Scientist: The target is a bacterial DUF1826 domain-containing protein: MHYHNVKQFSDLTSTPFHNEMNAICWERELKGNFEEIVDALPFDGTIKEVNREELLTLSLSEEGQQAREILLNDLSLLEEYGASPVLNLIKSYERDDFFFPTDVYSYHVDRSPIPTSTFLCTYFGAASDILPNDQAEQKILVPEIRNRLKELHDGDKADFDDFLKEHFFDLHYQEKAGAQPINLGNGHLWRLAVDHPDSPSLPCVHRAPIEKDGNTRLLLIC

The starting minibinder is: RKKIDFFLTYMPGPINHFRVKVYTDPDDDGGSVKHDLIRLDTNEVIKTFDTKKEVEDFLIELNK

Structure prediction before any mutation:
Amino acid sequence: MHYHNVKQFSDLTSTPFHNEMNAICWERELKGNFEEIVDALPFDGTIKEVNREELLTLSLSEEGQQAREILLNDLSLLEEYGASPVLNLIKSYERDDFFFPTDVYSYHVDRSPIPTSTFLCTYFGAASDILPNDQAEQKILVPEIRNRLKELHDGDKADFDDFLKEHFFDLHYQEKAGAQPINLGNGHLWRLAVDHPDSPSLPCVHRAPIEKDGNTRLLLIC
Amino acid sequence: RKKIDFFLTYMPGPINHFRVKVYTDPDDDGGSVKHDLIRLDTNEVIKTFDTKKEVEDFLIELNK
Repeated sequence: MHYHNVKQFSDLTSTPFHNEMNAICWERELKGNFEEIVDALPFDGTIKEVNREELLTLSLSEEGQQAREILLNDLSLLEEYGASPVLNLIKSYERDDFFFPTDVYSYHVDRSPIPTSTFLCTYFGAASDILPNDQAEQKILVPEIRNRLKELHDGDKADFDDFLKEHFFDLHYQEKAGAQPINLGNGHLWRLAVDHPDSPSLPCVHRAPIEKDGNTRLLLIC
Repeated sequence: RKKIDFFLTYMPGPINHFRVKVYTDPDDDGGSVKHDLIRLDTNEVIKTFDTKKEVEDFLIELNK
């Protein structure tokens, strides 16, 4: 089992990761109309942070008000836990221009110099995927990619392992044949393992979803 | 003479909300490596560092 479902927030934060069990899901059926909130917050650009003041000033239906209360409560739960949650409207993330995919749409792990977890919930729009670690392959171990990286290193004075780490190339993954990614779905609050010192688990391999034109995601992340 | 290392290495950030873009400075003949700390939600460069360690030290201070 690569992830574990829990029934309440206190279990989400307190359930330990263990080796390849590196994702915890607070499974929920949320009431309310989150699309109404998205529609009420038009913006220019690709990503907008939504703060509490903006949420509180919206004129919403009863179902919109229910959704707003859920957002505010989730923000408070994570803040009281000690995290720094952000609520975002996302049209798209920036794509990278490199010889292999390195942006958030490709499989990767999060890394931190201190112990932490990634929390996320998609209330509206496409949700992220996670990939069990035994179905994932680090891109720096793929012979073609590794050889191309050695060619790039030829102009760098650091040794090759240091070069890979200095450029964070070790954070990128791809699917093995027959992989079955797990979609995180809407409304569930997830806690994902991060690559940090002294972690008791493997880091959680995940990717952001490809957005369609005109589709805006409503995402809480920390 | 123009020396353009192709560059631009991107990765998801080491802490939630950030990415680190690692690249060779195209204006530096010595090819110095730079690290841009970028907010994922705004795409704004917060600060540019010379080393990975400097990025990590900054993130540690930011999370205190």

Colleague: All structures and binding effects here are model predictions, not measurements.

Scientist: Do Y10S, P14Q, N16S and T51R, spanning the binder's strands and loops, strengthen its hold?

Colleague: No, predicted binding stays roughly level. The binder shifts, with the backbones of its Ser10 and Gln14 forming new hydrogen bonds to target Thr116 and Ser84, respectively, without evident benefit. The start remains the baseline.

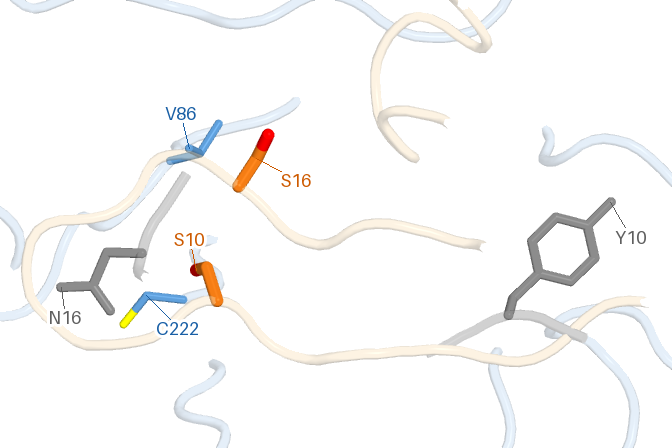
Y10S and N16S near target Val86 and Cys222, with old side chains gray, new ones orange and target residues blue. Each close-up shows one of several predicted models, with close polar atoms joined by dashes; the text follows the consensus of the predictions, so the two can differ.

Scientist: Could the loop substitution L40I give a tighter hold?

Colleague: No, the modelled hold stays similar. Isoleucine keeps leucine's contact with target Tyr93 but loses Val104, which seems dispensable here.

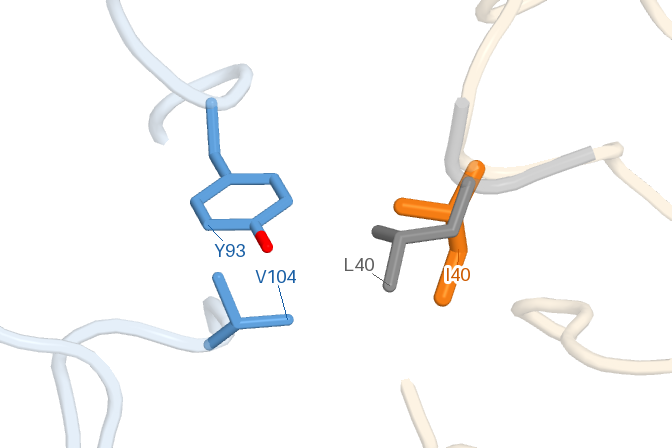
L40I beside target Tyr93 and Val104.

Scientist: With P14D in a loop and N16V in strand 2, is binding tighter or looser?

Colleague: Neither; predicted affinity about matches the baseline. The original residues lack stable contacts, and their replacements only graze target Ser84 and Val86.

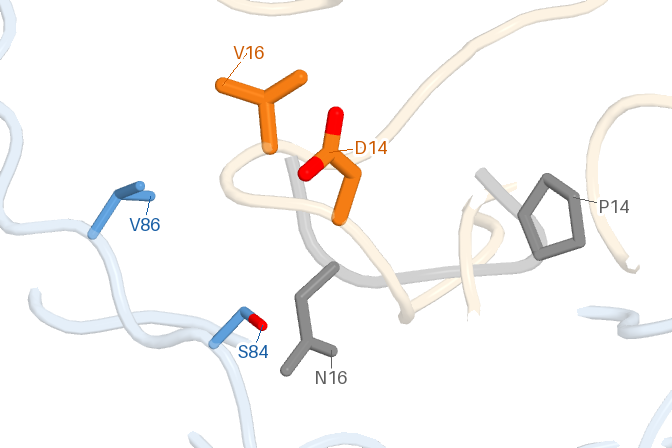
P14D and N16V near target Ser84 and Val86.

Scientist: How would you sort H17E, in strand 2: stronger, weaker or unchanged?

Colleague: Weaker, by prediction, so histidine stays. It rests against target Ile221 and Cys222, whereas glutamate cannot be placed reliably. A negative charge may suit that nonpolar patch poorly.

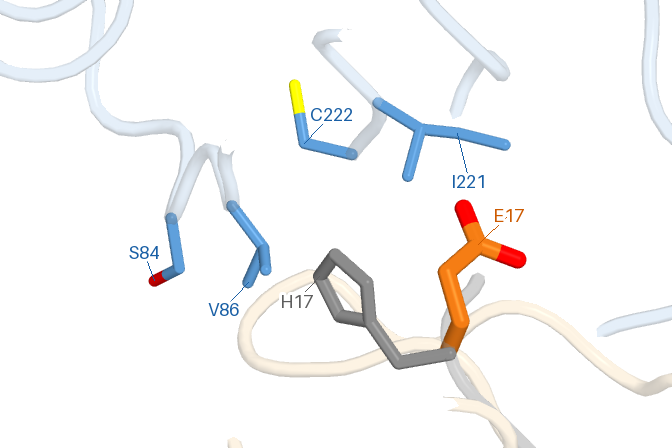
H17E with target Ile221 and Cys222.

Scientist: Tell me plainly whether P12R, R19Y and R39A in the strands, plus N63I in the helix, help or harm.

Colleague: Neither, really, as modelled. Binder Arg19 and Arg39 give up salt bridges to target Asp96 and Glu49, while position 63 still meets target Ile114. A shift brings binder Phe7 against target Thr102, perhaps compensating.

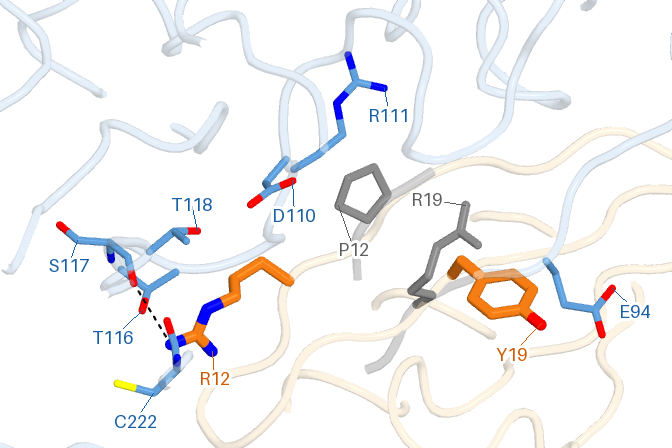
P12R and R19Y near target Glu94, Asp110 and Thr116.

Scientist: Do the strand substitutions T9S, N16D and R19G, with D41E in a loop, strengthen binding?

Colleague: No, computed binding hardly moves. Binder Ser9 gains a hydrogen bond to target Arg111's backbone, and binder Glu41 reaches target Ile47 and Asn88. Losing the salt bridge at position 19 may offset these gains.

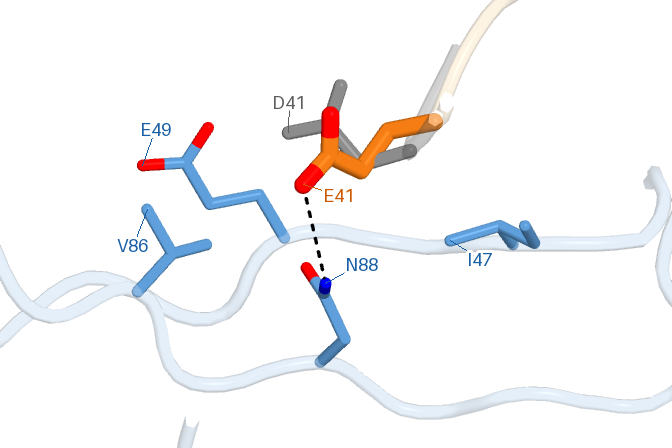
D41E among target Ile47, Glu49 and Asn88.

Scientist: Could F7I in strand 1, together with D41S, tighten the hold?

Colleague: Yes, a tighter hold is predicted, and this candidate becomes the baseline. In a shifted pose, binder Ile7 lies against target His167 and Phe168, where phenylalanine had no lasting contact. Binder Ser41 hydrogen-bonds to target Glu49, plausibly relieving repulsion between acids. Either substitution could be responsible.

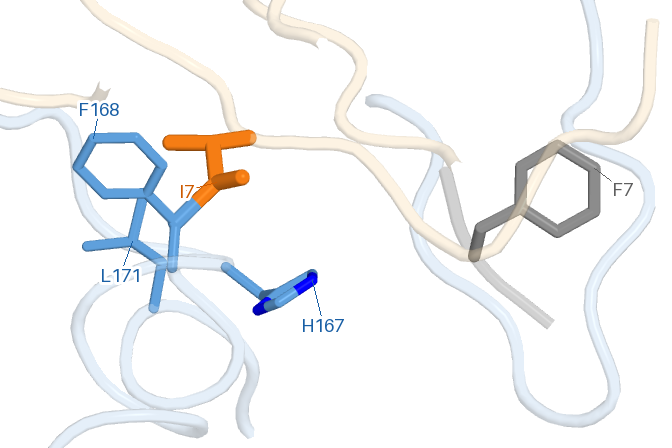
F7I beside target His167, Phe168 and Leu171.

Scientist: Is the candidate with F6S, just before strand 1, tighter or looser than that baseline?

Colleague: Tighter, the model says, so it carries forward. Phenylalanine leans on target Asp96, while serine has no settled partner. Removing a greasy ring from beside a charge may help, as may new contacts from binder Ser41 to target Val86 and Asn88.

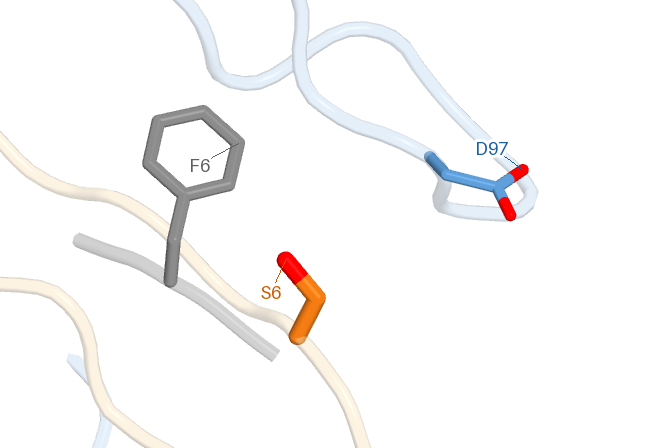
F6S near target Asp97.

Scientist: Where do R1M at the terminus, L8S and G13T in strand 1, and N16G fall together: stronger, weaker or unchanged?

Colleague: Far stronger in the prediction, making a new baseline. Binder Met1 settles against target Phe163, and binder Thr13 adds packing on target Ile114 that glycine lacked. Where leucine made only glancing contact, binder Ser8 hydrogen-bonds to target Asp96 and, through its backbone, His172. A small polar residue plausibly fits better there, though no substitution can be credited alone.

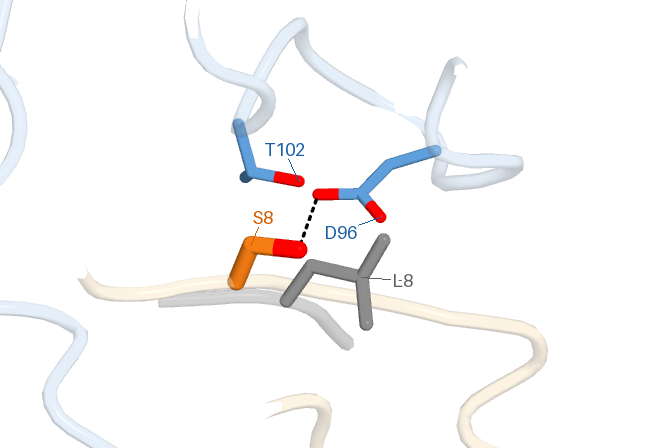
L8S beside target Asp96 and Thr102.

Scientist: Does R19H, with E56W in the helix, help or harm?

Colleague: Neither, by prediction. Histidine forfeits arginine's salt bridges to target Glu94 and Asp96, while tryptophan extends packing from target Pro113 to Arg111 and Ser112. The effects may cancel.

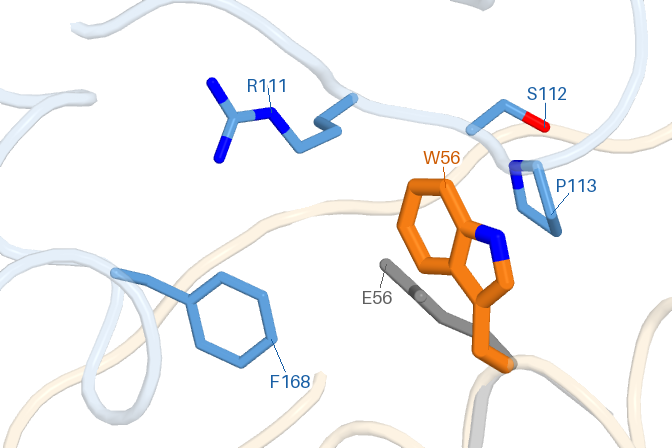
E56W against target Arg111, Ser112 and Pro113.

Scientist: Does the loop substitution N43W strengthen binding?

Colleague: No, expected binding stays about the same. Asparagine only skims the target, whereas tryptophan covers target Ile47, Tyr93 and Glu94. Binder Leu40 loses that tyrosine, however, so this may merely exchange contacts.

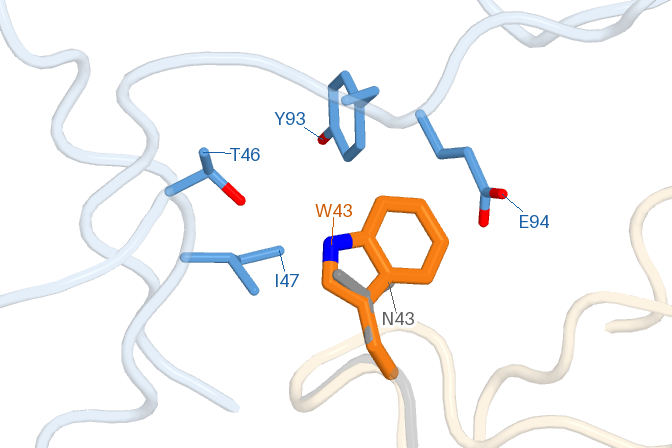
N43W among target Ile47, Tyr93 and Glu94.

Scientist: Could T9Y, in strand 1, give a tighter hold?

Colleague: No, the computed hold is similar. Tyrosine keeps threonine's contact with target Phe168 and adds Leu171, while neighbouring contacts rearrange. Why the extra packing brings no gain is unclear.

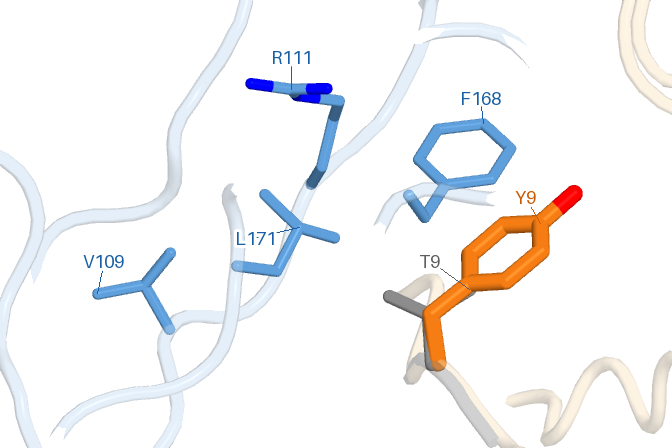
T9Y near target Phe168 and Leu171.

Scientist: With M1L and K2M at the terminus, is the binder tighter or looser?

Colleague: Neither; modelled affinity stays near the baseline. Binder position 1 releases target Phe163, and position 2 picks it up while keeping target Leu152, so the same nonpolar patch stays covered.

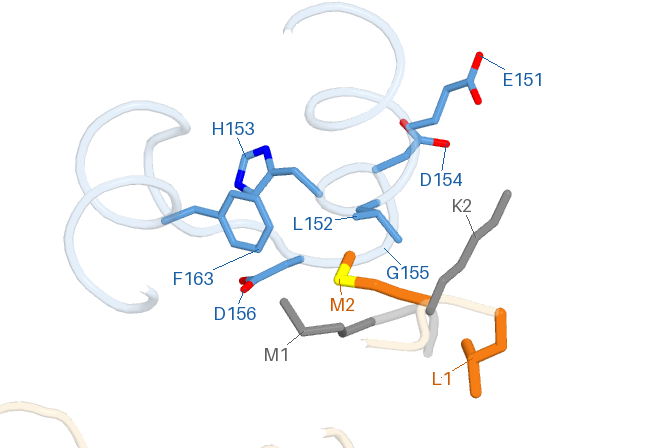
M1L and K2M near target Leu152 and Phe163.

Scientist: Sort I7Y, T9N and Y10N in strand 1, plus S41F: stronger, weaker or unchanged?

Colleague: Weaker, as predicted, so the baseline stands. Binder Ile7 nestles among target Phe98, Thr102, His167 and Phe169, whereas the larger tyrosine makes only faint contacts. Replacing binder Tyr10 trades packing on target Asp103, Val104 and His108, along with hydrogen bonds, for contact with Asp110. Binder Phe41 finds new packing but loses serine's hydrogen bonds. Any of these losses could matter.

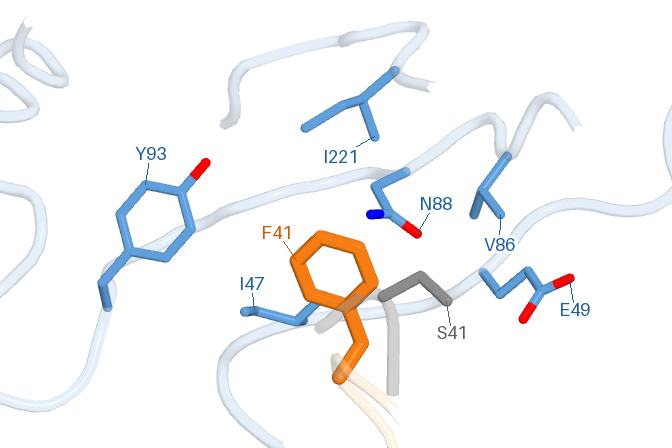
S41F among target Ile47, Glu49, Asn88 and Ile221.

Scientist: Plainly, does the loop substitution P14L help or harm?

Colleague: Neither, really, in the model, so proline stays. Leucine preserves packing on target Ile114 and some backbone bonding to Ser84, although binder Thr13 loses its contact.

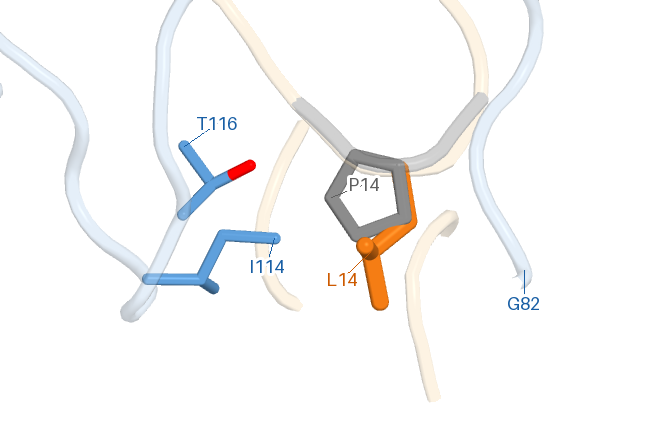
P14L near target Gly82, Ile114 and Thr116.

Scientist: Which candidate is best overall?

Colleague: The one carrying R1M, F6S, F7I, L8S, G13T, N16G and D41S, predicted to bind far better than the start: MKKIDSISTYMPTPIGHFRVKVYTDPDDDGGSVKHDLIRLSTNEVIKTFDTKKEVEDFLIELNK

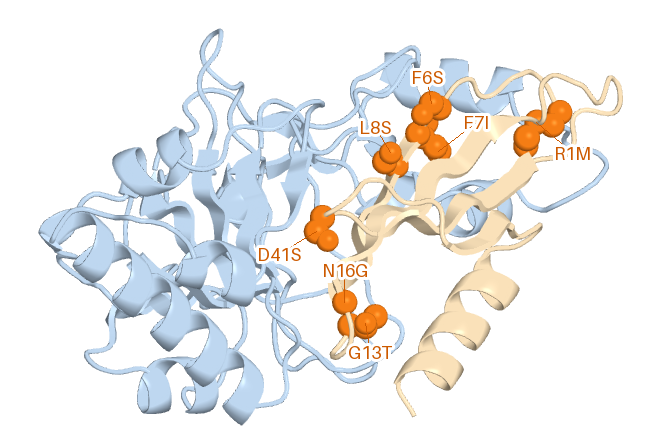
The final complex, with the target pale blue, the binder pale orange and substituted side chains as orange spheres.

Scientist: What does this target want from a binder?

Colleague: The predictions favor a closely fitted first strand: binder Ile7 against the target's aromatic patch, Tyr10 by target Val104 and His108, and small polar residues at 6 and 8 near target Asp96. They also favor binder His17 against target Ile221 and Cys222, and serine at 41 beside target Glu49. Binder Met1 and Thr13 may add useful packing. Of these preferences, only those at 6 and 17 rest on single substitutions.

They argue against glutamate at binder position 17, phenylalanine at 6, and combining bulky aromatics at 7 and 41 with asparagines at 9 and 10. Simply adding large rings at 9 or 43 brings no predicted gain.